# Nanobody mutations at a helical site on holo-[acyl-carrier-protein] synthase

This site on holo-[acyl-carrier-protein] synthase from Leptospiraceae poses a problem of mixed chemistry. Its helices present aromatic and aliphatic side chains next to charged ones, so a binder must cover nonpolar surface while accommodating groups that are costly to remove from water. All structures and binding changes described here are computed, and none is confirmed by measurement.

Target sequence: MKIRVGNDLIENSRISEVYTKFGKKFLEKVFTEIEIDYCLGKKDPIPHLAARFCCKEAFIKAIDLPDGVALDFREIELTGNHFGKKYIKLTGKADFYFREQGFEEITVSITHTENYANAVILLYGKES

Starting nanobody sequence: EVQLVESGGGLVQAGGSLRLSCVASGIFMGFDAMAWYRQPPGNERDWVATIRLFTTYYADSVKGRFTVSRDNAKNTLYLQMNSLEPEDTATYYCWDQDNSIWGQGTLVTVSS

Predicted structure:
């Protein structure tokens, strides 16, 4: 069995600064429409945006990318079912490398406080 | 017209430092995956460093010596090169991965 872990922690203020300065341009380059709609529906979107950013970084840390390859952050989407359970949806190159490396399942846990957001991602698969 | 223009190359002695700049026009680079590549004389282009948002990645050969950074207000990508070695001699190219656009390159020559 093959298991990889990724973890990312960010200060919410780093997301707040970029969002304040660049607004929609920042959101559309980093987040999917589903993520944007969810986060902007919150009273304070910043911790929620930061948590989704952490999901993207945690996945990138867990996956084994070739030298020089950078993923589009929008290919790594945090979404949920009707019961509120969170899961990661992969598209594009993110999905390609995930499957090529023999991973079959991905789980995620997120949290945030007033000042910080964090995500932990586990990738599971068979030896490739 | 979308362009990436590198500058800051030149001749420098081994052990020296140099800072390269890459200015974008026609696009805003600030959230793109931006990279530096280098092509030694007679060789293929090799990846040097990449930046996307807050995260930086480096080739093993340059870790600890080179720093990639970005100034979004100036729409400019930088490569700070310290402790330069003759093996760092190459033409350095800026690359926007998201738009698949190369700059024209700037030559760095490191003399022993």

Numbering runs sequentially along each chain, without an antibody scheme. Mutations always refer to the binder, and each variant is built on and compared with the running best.

## R52Q+L53F

In CDR2, binder R52 hydrogen-bonds to the backbone of target L71 and rests on target F73. Binder L53 lies against target F26, F53 and F73. For this binder, R52Q+L53F is predicted to help binding, and the variant becomes the running best.

Q52 keeps arginine's contacts without the charge. The new ring meets target V30, F53 and F73, although contact with F26 is lost and binder F54 leaves target I15. The larger side chain may fill this aromatic patch better, but either mutation could be responsible.

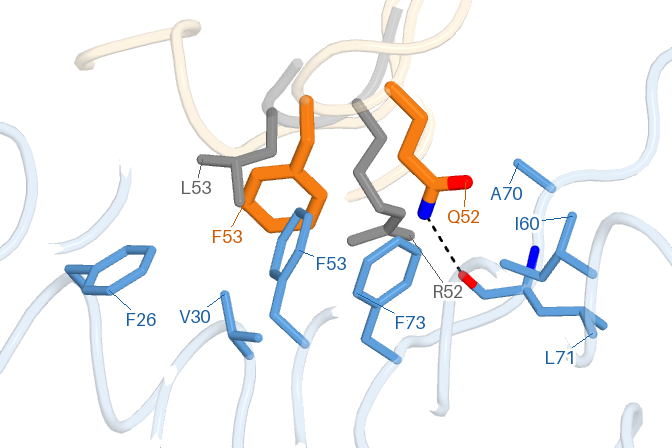
R52Q+L53F near target F26, V30, F53, L71 and F73, with old side chains in gray, new ones in orange and target residues in blue. Only one of the repeated predictions is pictured each time, with dashes for its possible hydrogen bonds; the text goes by what most predictions agree on, which may be fewer bonds.

## F31S+F53R

Binder F31, in CDR1, covers target V18, F22, F26 and K29, while binder F53 sits on target V30, F53 and F73. Adding F31S+F53R is expected to make binding far weaker, so neither is kept.

No reliable bound structure emerges. Shrinking one nonpolar anchor and putting a charge on the other probably undermines the hydrophobic core of the interface.

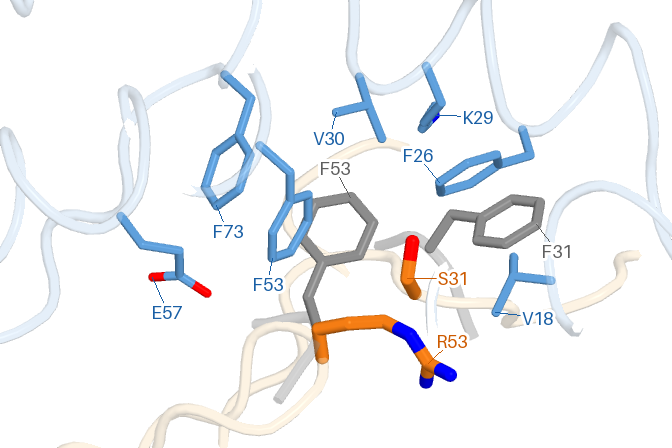
F31S+F53R laid onto the earlier design's pose, near target V18, F26, V30, F53 and F73.

## F28Y+F31Y+D32Y

In CDR1, binder F28 touches target F22, binder F31 spans target V18, F22, F26 and K29, and binder D32 forms a salt bridge with K29. When F28Y+F31Y+D32Y is introduced, predicted binding is greatly weakened, and the running best stands.

Y28 retains F22, but Y31 trades target V18 and F26 for K25, and Y32 finds no stable partner. Binder F53 gains target F26. The lost salt bridge and a hydroxyl poorly suited to the nonpolar patch are both plausible causes.

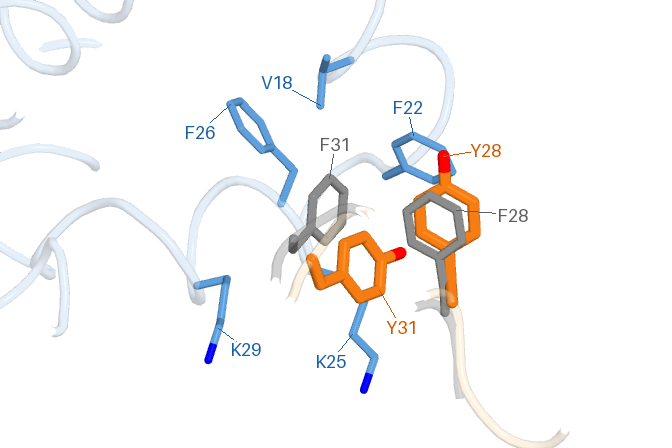
F28Y and F31Y near target V18, F22, K25, F26 and K29.

## F28D+Y57K+Q97D

Binder F28 rests on target F22, and Y57 in CDR2 grazes target E57 and I60. Q97 in CDR3 lies against target A70 and hydrogen-bonds to its backbone. The computed verdict on F28D+Y57K+Q97D is essentially unchanged binding, and the variant is not adopted.

D28 forms a salt bridge with target K25, K57 has no lasting contact, and D97 only brushes target A70 and K93. Packing on target K29 passes from binder F31 to binder F53. The new ion pair may offset the lost contacts.

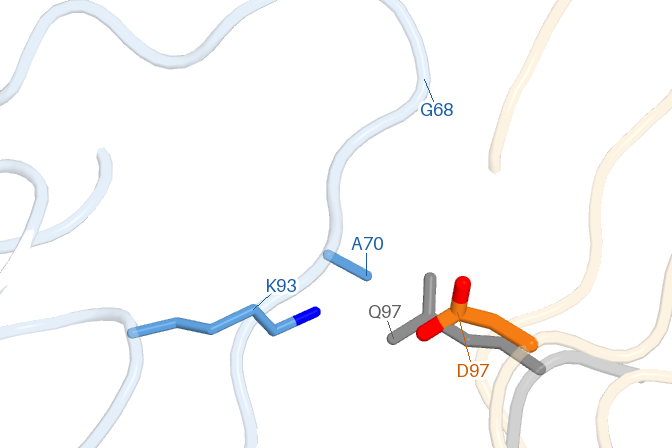
Q97D near target G68, A70 and K93.

## F31H+F54Q

Binder F31 covers the target patch around F22 and F26, and F54 in CDR2 lies against target I10, R14 and F53. For this binder, F31H+F54Q is predicted to hinder binding severely and is discarded.

The model yields no dependable pose. Both replacements are more polar than phenylalanine and probably gain less from burial on these surfaces.

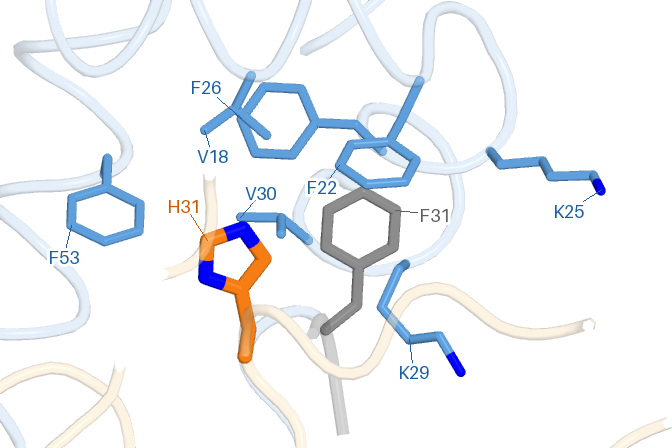
F31H near target V18, F22, K25, F26 and K29.

## F28V+T55H

Binder F28 contacts target F22, and T55 in CDR2 hydrogen-bonds to target E57. Adding F28V+T55H should make predicted binding weaker, so the running best is retained.

H55 keeps the hydrogen bond and adds packing on E57, whereas V28 has no steady partner. Losing F22 with nothing in exchange may be the cost, though histidine could also contribute.

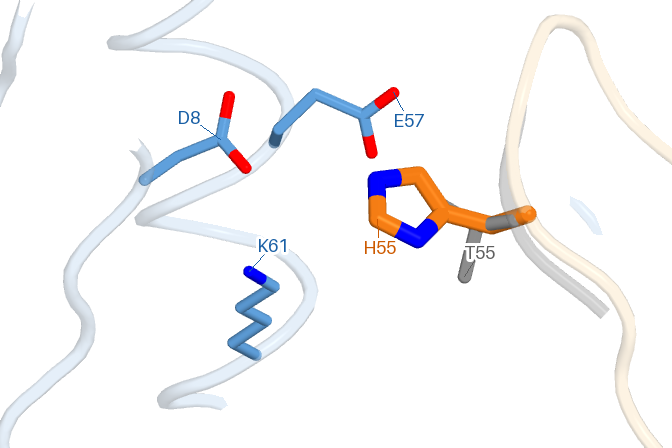
T55H near target D8, E57 and K61.

## F31G+F53Y

Binder F31 and F53 cover neighboring nonpolar surfaces, around target F22 and F73 respectively. When F31G+F53Y is introduced, modelled binding is sharply weakened, and the pair is dropped.

The variant has no trustworthy pose. Glycine removes an entire anchoring side chain and may loosen CDR1, while tyrosine brings a hydroxyl to a hydrophobic patch.

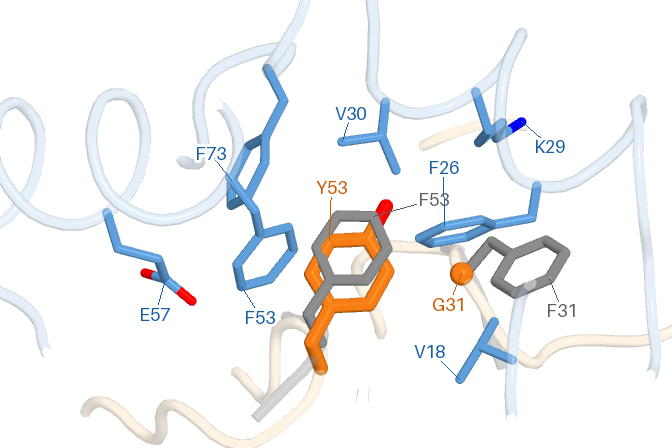
F31G+F53Y laid onto the earlier design's pose, near target V18, F26, V30, F53 and F73.

## F31S+F53Y+F54K

Together, binder F31, F53 and F54 cover the target's nonpolar face from F22 across to I10 and F73. The predicted verdict on F31S+F53Y+F54K is greatly reduced binding, and none is carried forward.

The bound arrangement is unresolved. Each of these positions becomes more polar, and lysine may also be repelled by target R14.

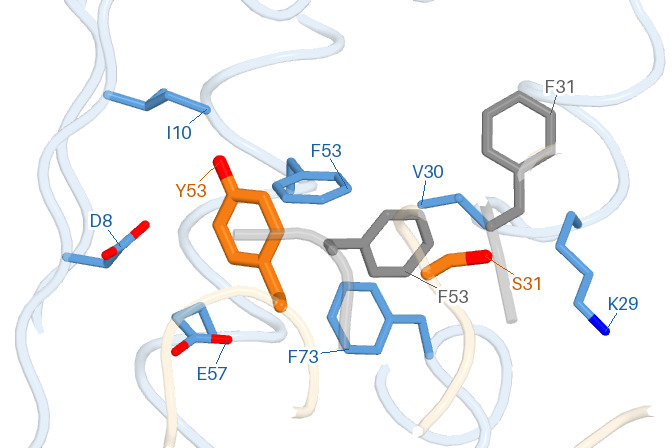
F31S and F53Y near target I10, K29, V30, F53 and F73.

## F54D+T55N

Binder F54 lies on target I10, R14 and F53, while binder T55 bonds to target E57. For this binder, F54D+T55N is predicted to hinder binding, leaving the running best in place.

N55 preserves the hydrogen bond, and D54 forms a salt bridge with R14 but gives up the ring's packing. The ion pair apparently does not repay that loss.

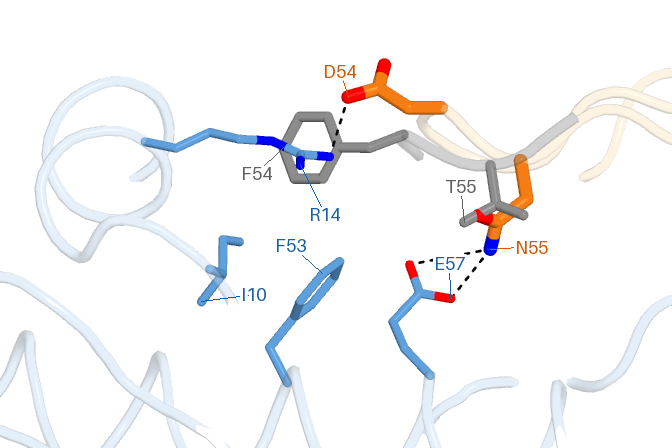
F54D+T55N near target I10, R14, F53 and E57.

## F31H+F53Y

Binder F31 touches target V18, F22, F26 and K29, and binder F53 touches target V30, F53 and F73. Adding F31H+F53Y is expected to make binding much weaker, and the variant is set aside.

Both rings still pack. H31 exchanges target V18 for K25, while Y53 leaves target F73 and picks up V18, F26 and K29. The contacts alone do not explain the loss, which may reflect the cost of burying polar ring atoms.

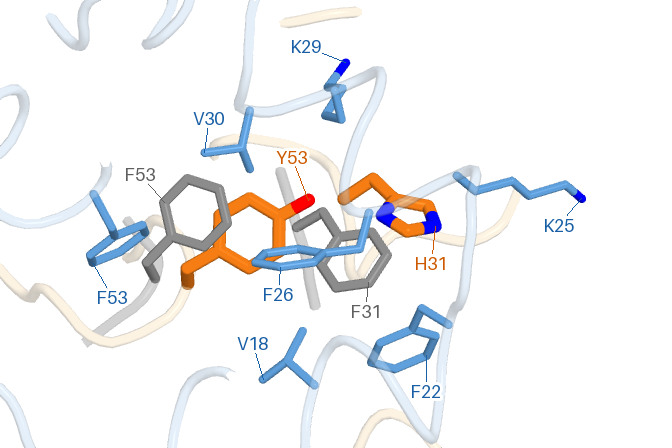
F31H+F53Y near target V18, F22, K25, F26, K29, V30 and F53.

## F31Y+D32F+F53D

Binder F31 and F53 occupy the target's aromatic surface, and binder D32 pairs with target K29. When F31Y+D32F+F53D is introduced, predicted binding is severely weakened, so nothing is kept.

No credible pose is obtained. A carboxylate is removed from beside a lysine and another is placed where a ring met phenylalanines, both probably unfavorable changes.

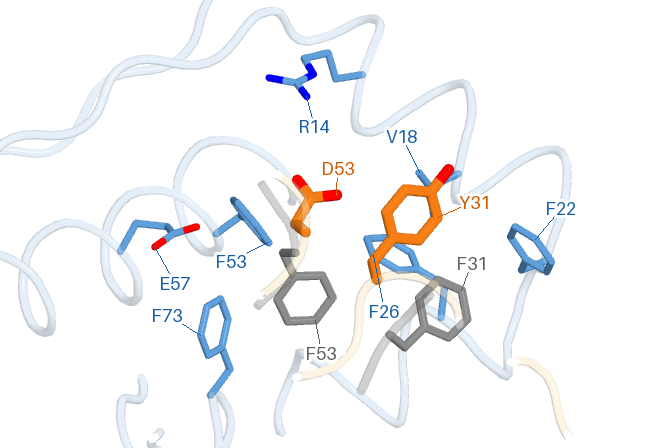
F31Y and F53D laid onto the earlier design's pose, near target V18, F22, F26, F53 and F73.

## F28E+Q52R+Q97N

Binder F28 rests on target F22, and binder Q52 on target F73. Binder Q52 and Q97 hydrogen-bond to the backbone of target L71 and A70, respectively. The computed verdict on F28E+Q52R+Q97N is reduced binding, and the running best is unchanged.

R52 reproduces glutamine's contacts, N97 only skims A70, and E28 grazes target K25 without the salt bridge that D28 made. The uncompensated loss of F22 is one possible cause.

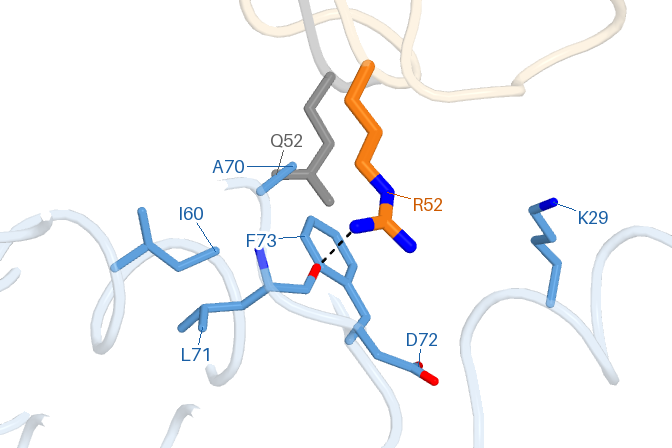
Q52R near target K29, A70, L71 and F73.

## F28M+F54I

Binder F28 contacts target F22, and binder F54 contacts target I10, R14 and F53. For this binder, F28M+F54I is predicted to hinder binding and is not retained.

M28 makes no persistent contact, and I54 loses I10. Binder F53 shifts from target V30 and F73 toward I15, V18 and F26. Both replacements are nonpolar, which suggests that shape matters as well as hydrophobicity.

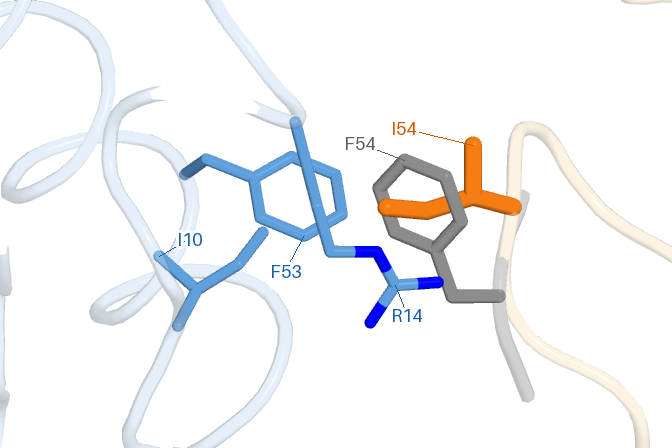
F54I near target I10, R14 and F53.

## F31L+Q97N

Binder F31 covers target V18, F22, F26 and K29, while binder Q97 packs and hydrogen-bonds at target A70. Adding F31L+Q97N is expected to make binding tighter, and this variant becomes the running best.

L31 keeps F22, F26 and K29 and exchanges V18 for target K25. N97 loses the hydrogen bond and barely reaches A70. Leucine may fit well between the aromatic rings and the lysines' hydrocarbon stems, and unlike H31, which touched the same residues, it buries no polar atoms. Its contribution is not isolated, however.

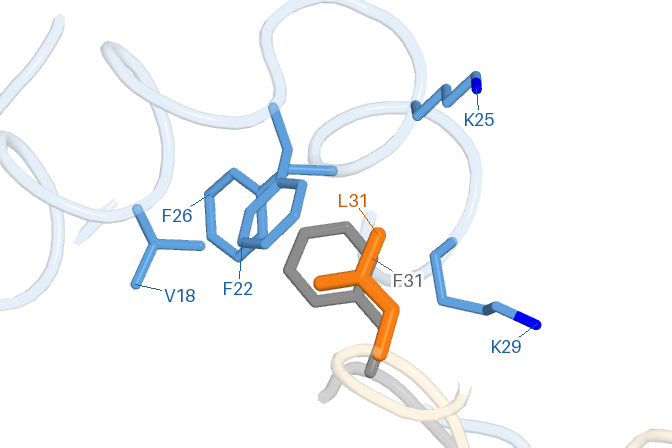
F31L near target V18, F22, K25, F26 and K29.

## L31F+F53Y+Y57V

Binder L31 lies on target F22, K25, F26 and K29, binder F53 on target V30, F53 and F73, and binder Y57 now on target I60. When L31F+F53Y+Y57V is introduced, modelled binding is weakened, and the running best holds.

F31 resumes its earlier contacts, and Y53 touches the same residues as phenylalanine. V57 loses I60, and binder F54 loses a contact it had acquired with target V18. Undoing the leucine, burying a hydroxyl and reducing the packing could each contribute.

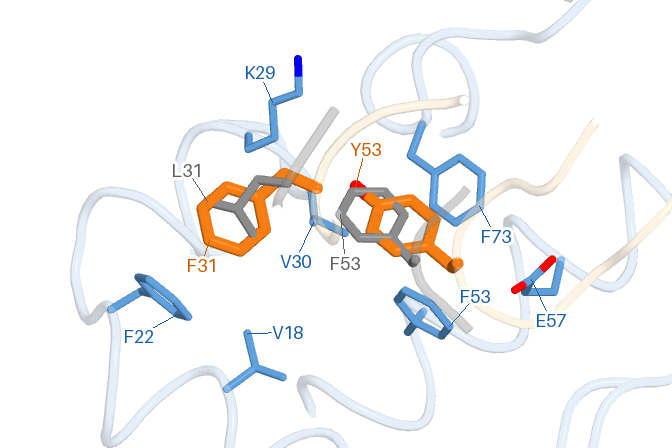
L31F and F53Y near target V18, F22, K29, V30, F53 and F73.

## F53V+N97S

Binder F53 bridges target V30, F53 and F73, while binder N97 grazes target A70. The predicted verdict on F53V+N97S is reduced binding, so both are discarded.

V53 reaches only F73, and S97 has no steady partner. Binder L31 slides from target K25 and K29 toward V18, and binder T55 adds packing on target E57. Valine is probably too small for this patch.

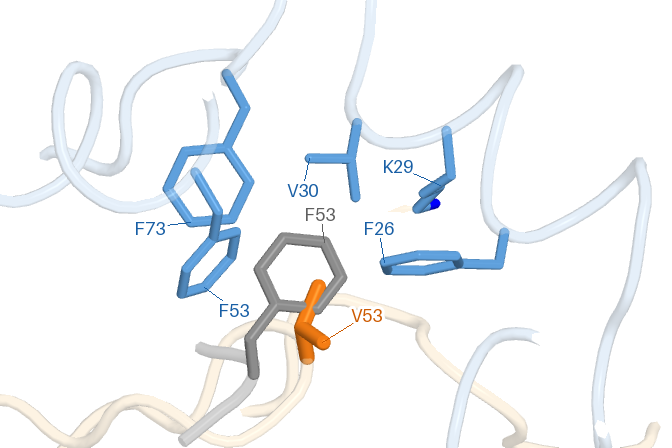
F53V near target F26, K29, V30, F53 and F73.

## M29V+G30A+M34L

Binder M29, G30 and M34 lie in CDR1 and make no stable contact with the target. For this binder, M29V+G30A+M34L is predicted to help binding, and all three are carried forward.

A30 now touches target F22, while V29 and L34 remain out of contact. Binder F28 gains target K25, and binder F53 gains target F26. The added methyl group and a better-settled loop are plausible explanations, which this variant cannot separate.

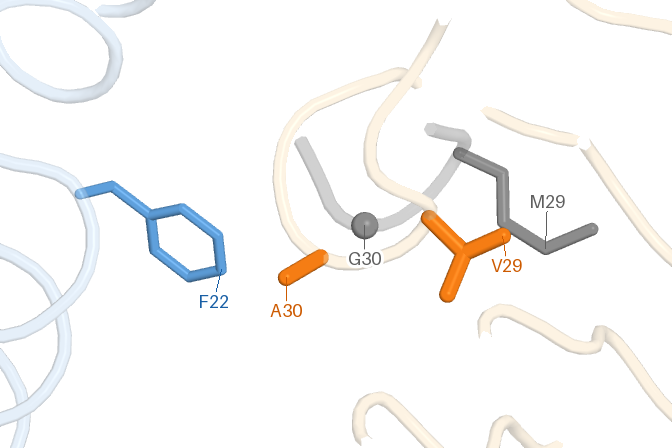
M29V and G30A near target F22.

## The resulting design

The best design overall carries M29V+G30A+F31L+M34L+R52Q+L53F+Q97N. Its interface is modelled with confidence, and its predicted binding is far better than that of the starting nanobody.

Final sequence: EVQLVESGGGLVQAGGSLRLSCVASGIFVALDALAWYRQPPGNERDWVATIQFFTTYYADSVKGRFTVSRDNAKNTLYLQMNSLEPEDTATYYCWDNDNSIWGQGTLVTVSS

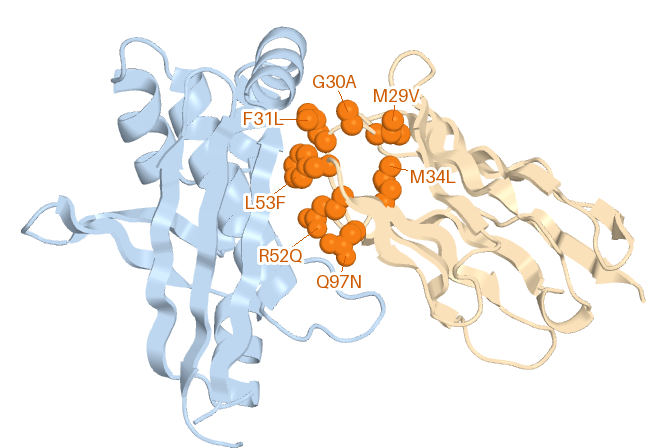
The final complex, with the target in pale blue, the binder in pale orange and side chains that differ from the start as orange spheres.

## What the predictions favor at this site

The predictions favor nonpolar side chains at binder positions 31, 53 and 54. Leucine suits position 31, against target F22, K25, F26 and K29. Phenylalanine suits position 53, against target F26, V30, F53 and F73, and position 54, against target I10, R14, V18 and F53. Binder F28 and A30 extend this cover over target F22, although position 28 appears to tolerate an aspartate paired with target K25.

Around that core, the favored design places carboxylates at binder 32 and 98 to pair with target K29, and hydrogen-bonding side chains at 52 and 55 for the target's L71 backbone and E57. Framework W47 rests on target D67 and G68. The hydrogen bond from binder position 97 appears dispensable.

The main changes to avoid are polar, charged or undersized side chains at 31, 53 and 54, including tyrosine or histidine in place of a core phenylalanine. Every variant carrying such a change has weaker predicted binding, even where it retains its packing or gains a salt bridge. Because mutations always arrive in combination, these preferences are inferences from the series as a whole.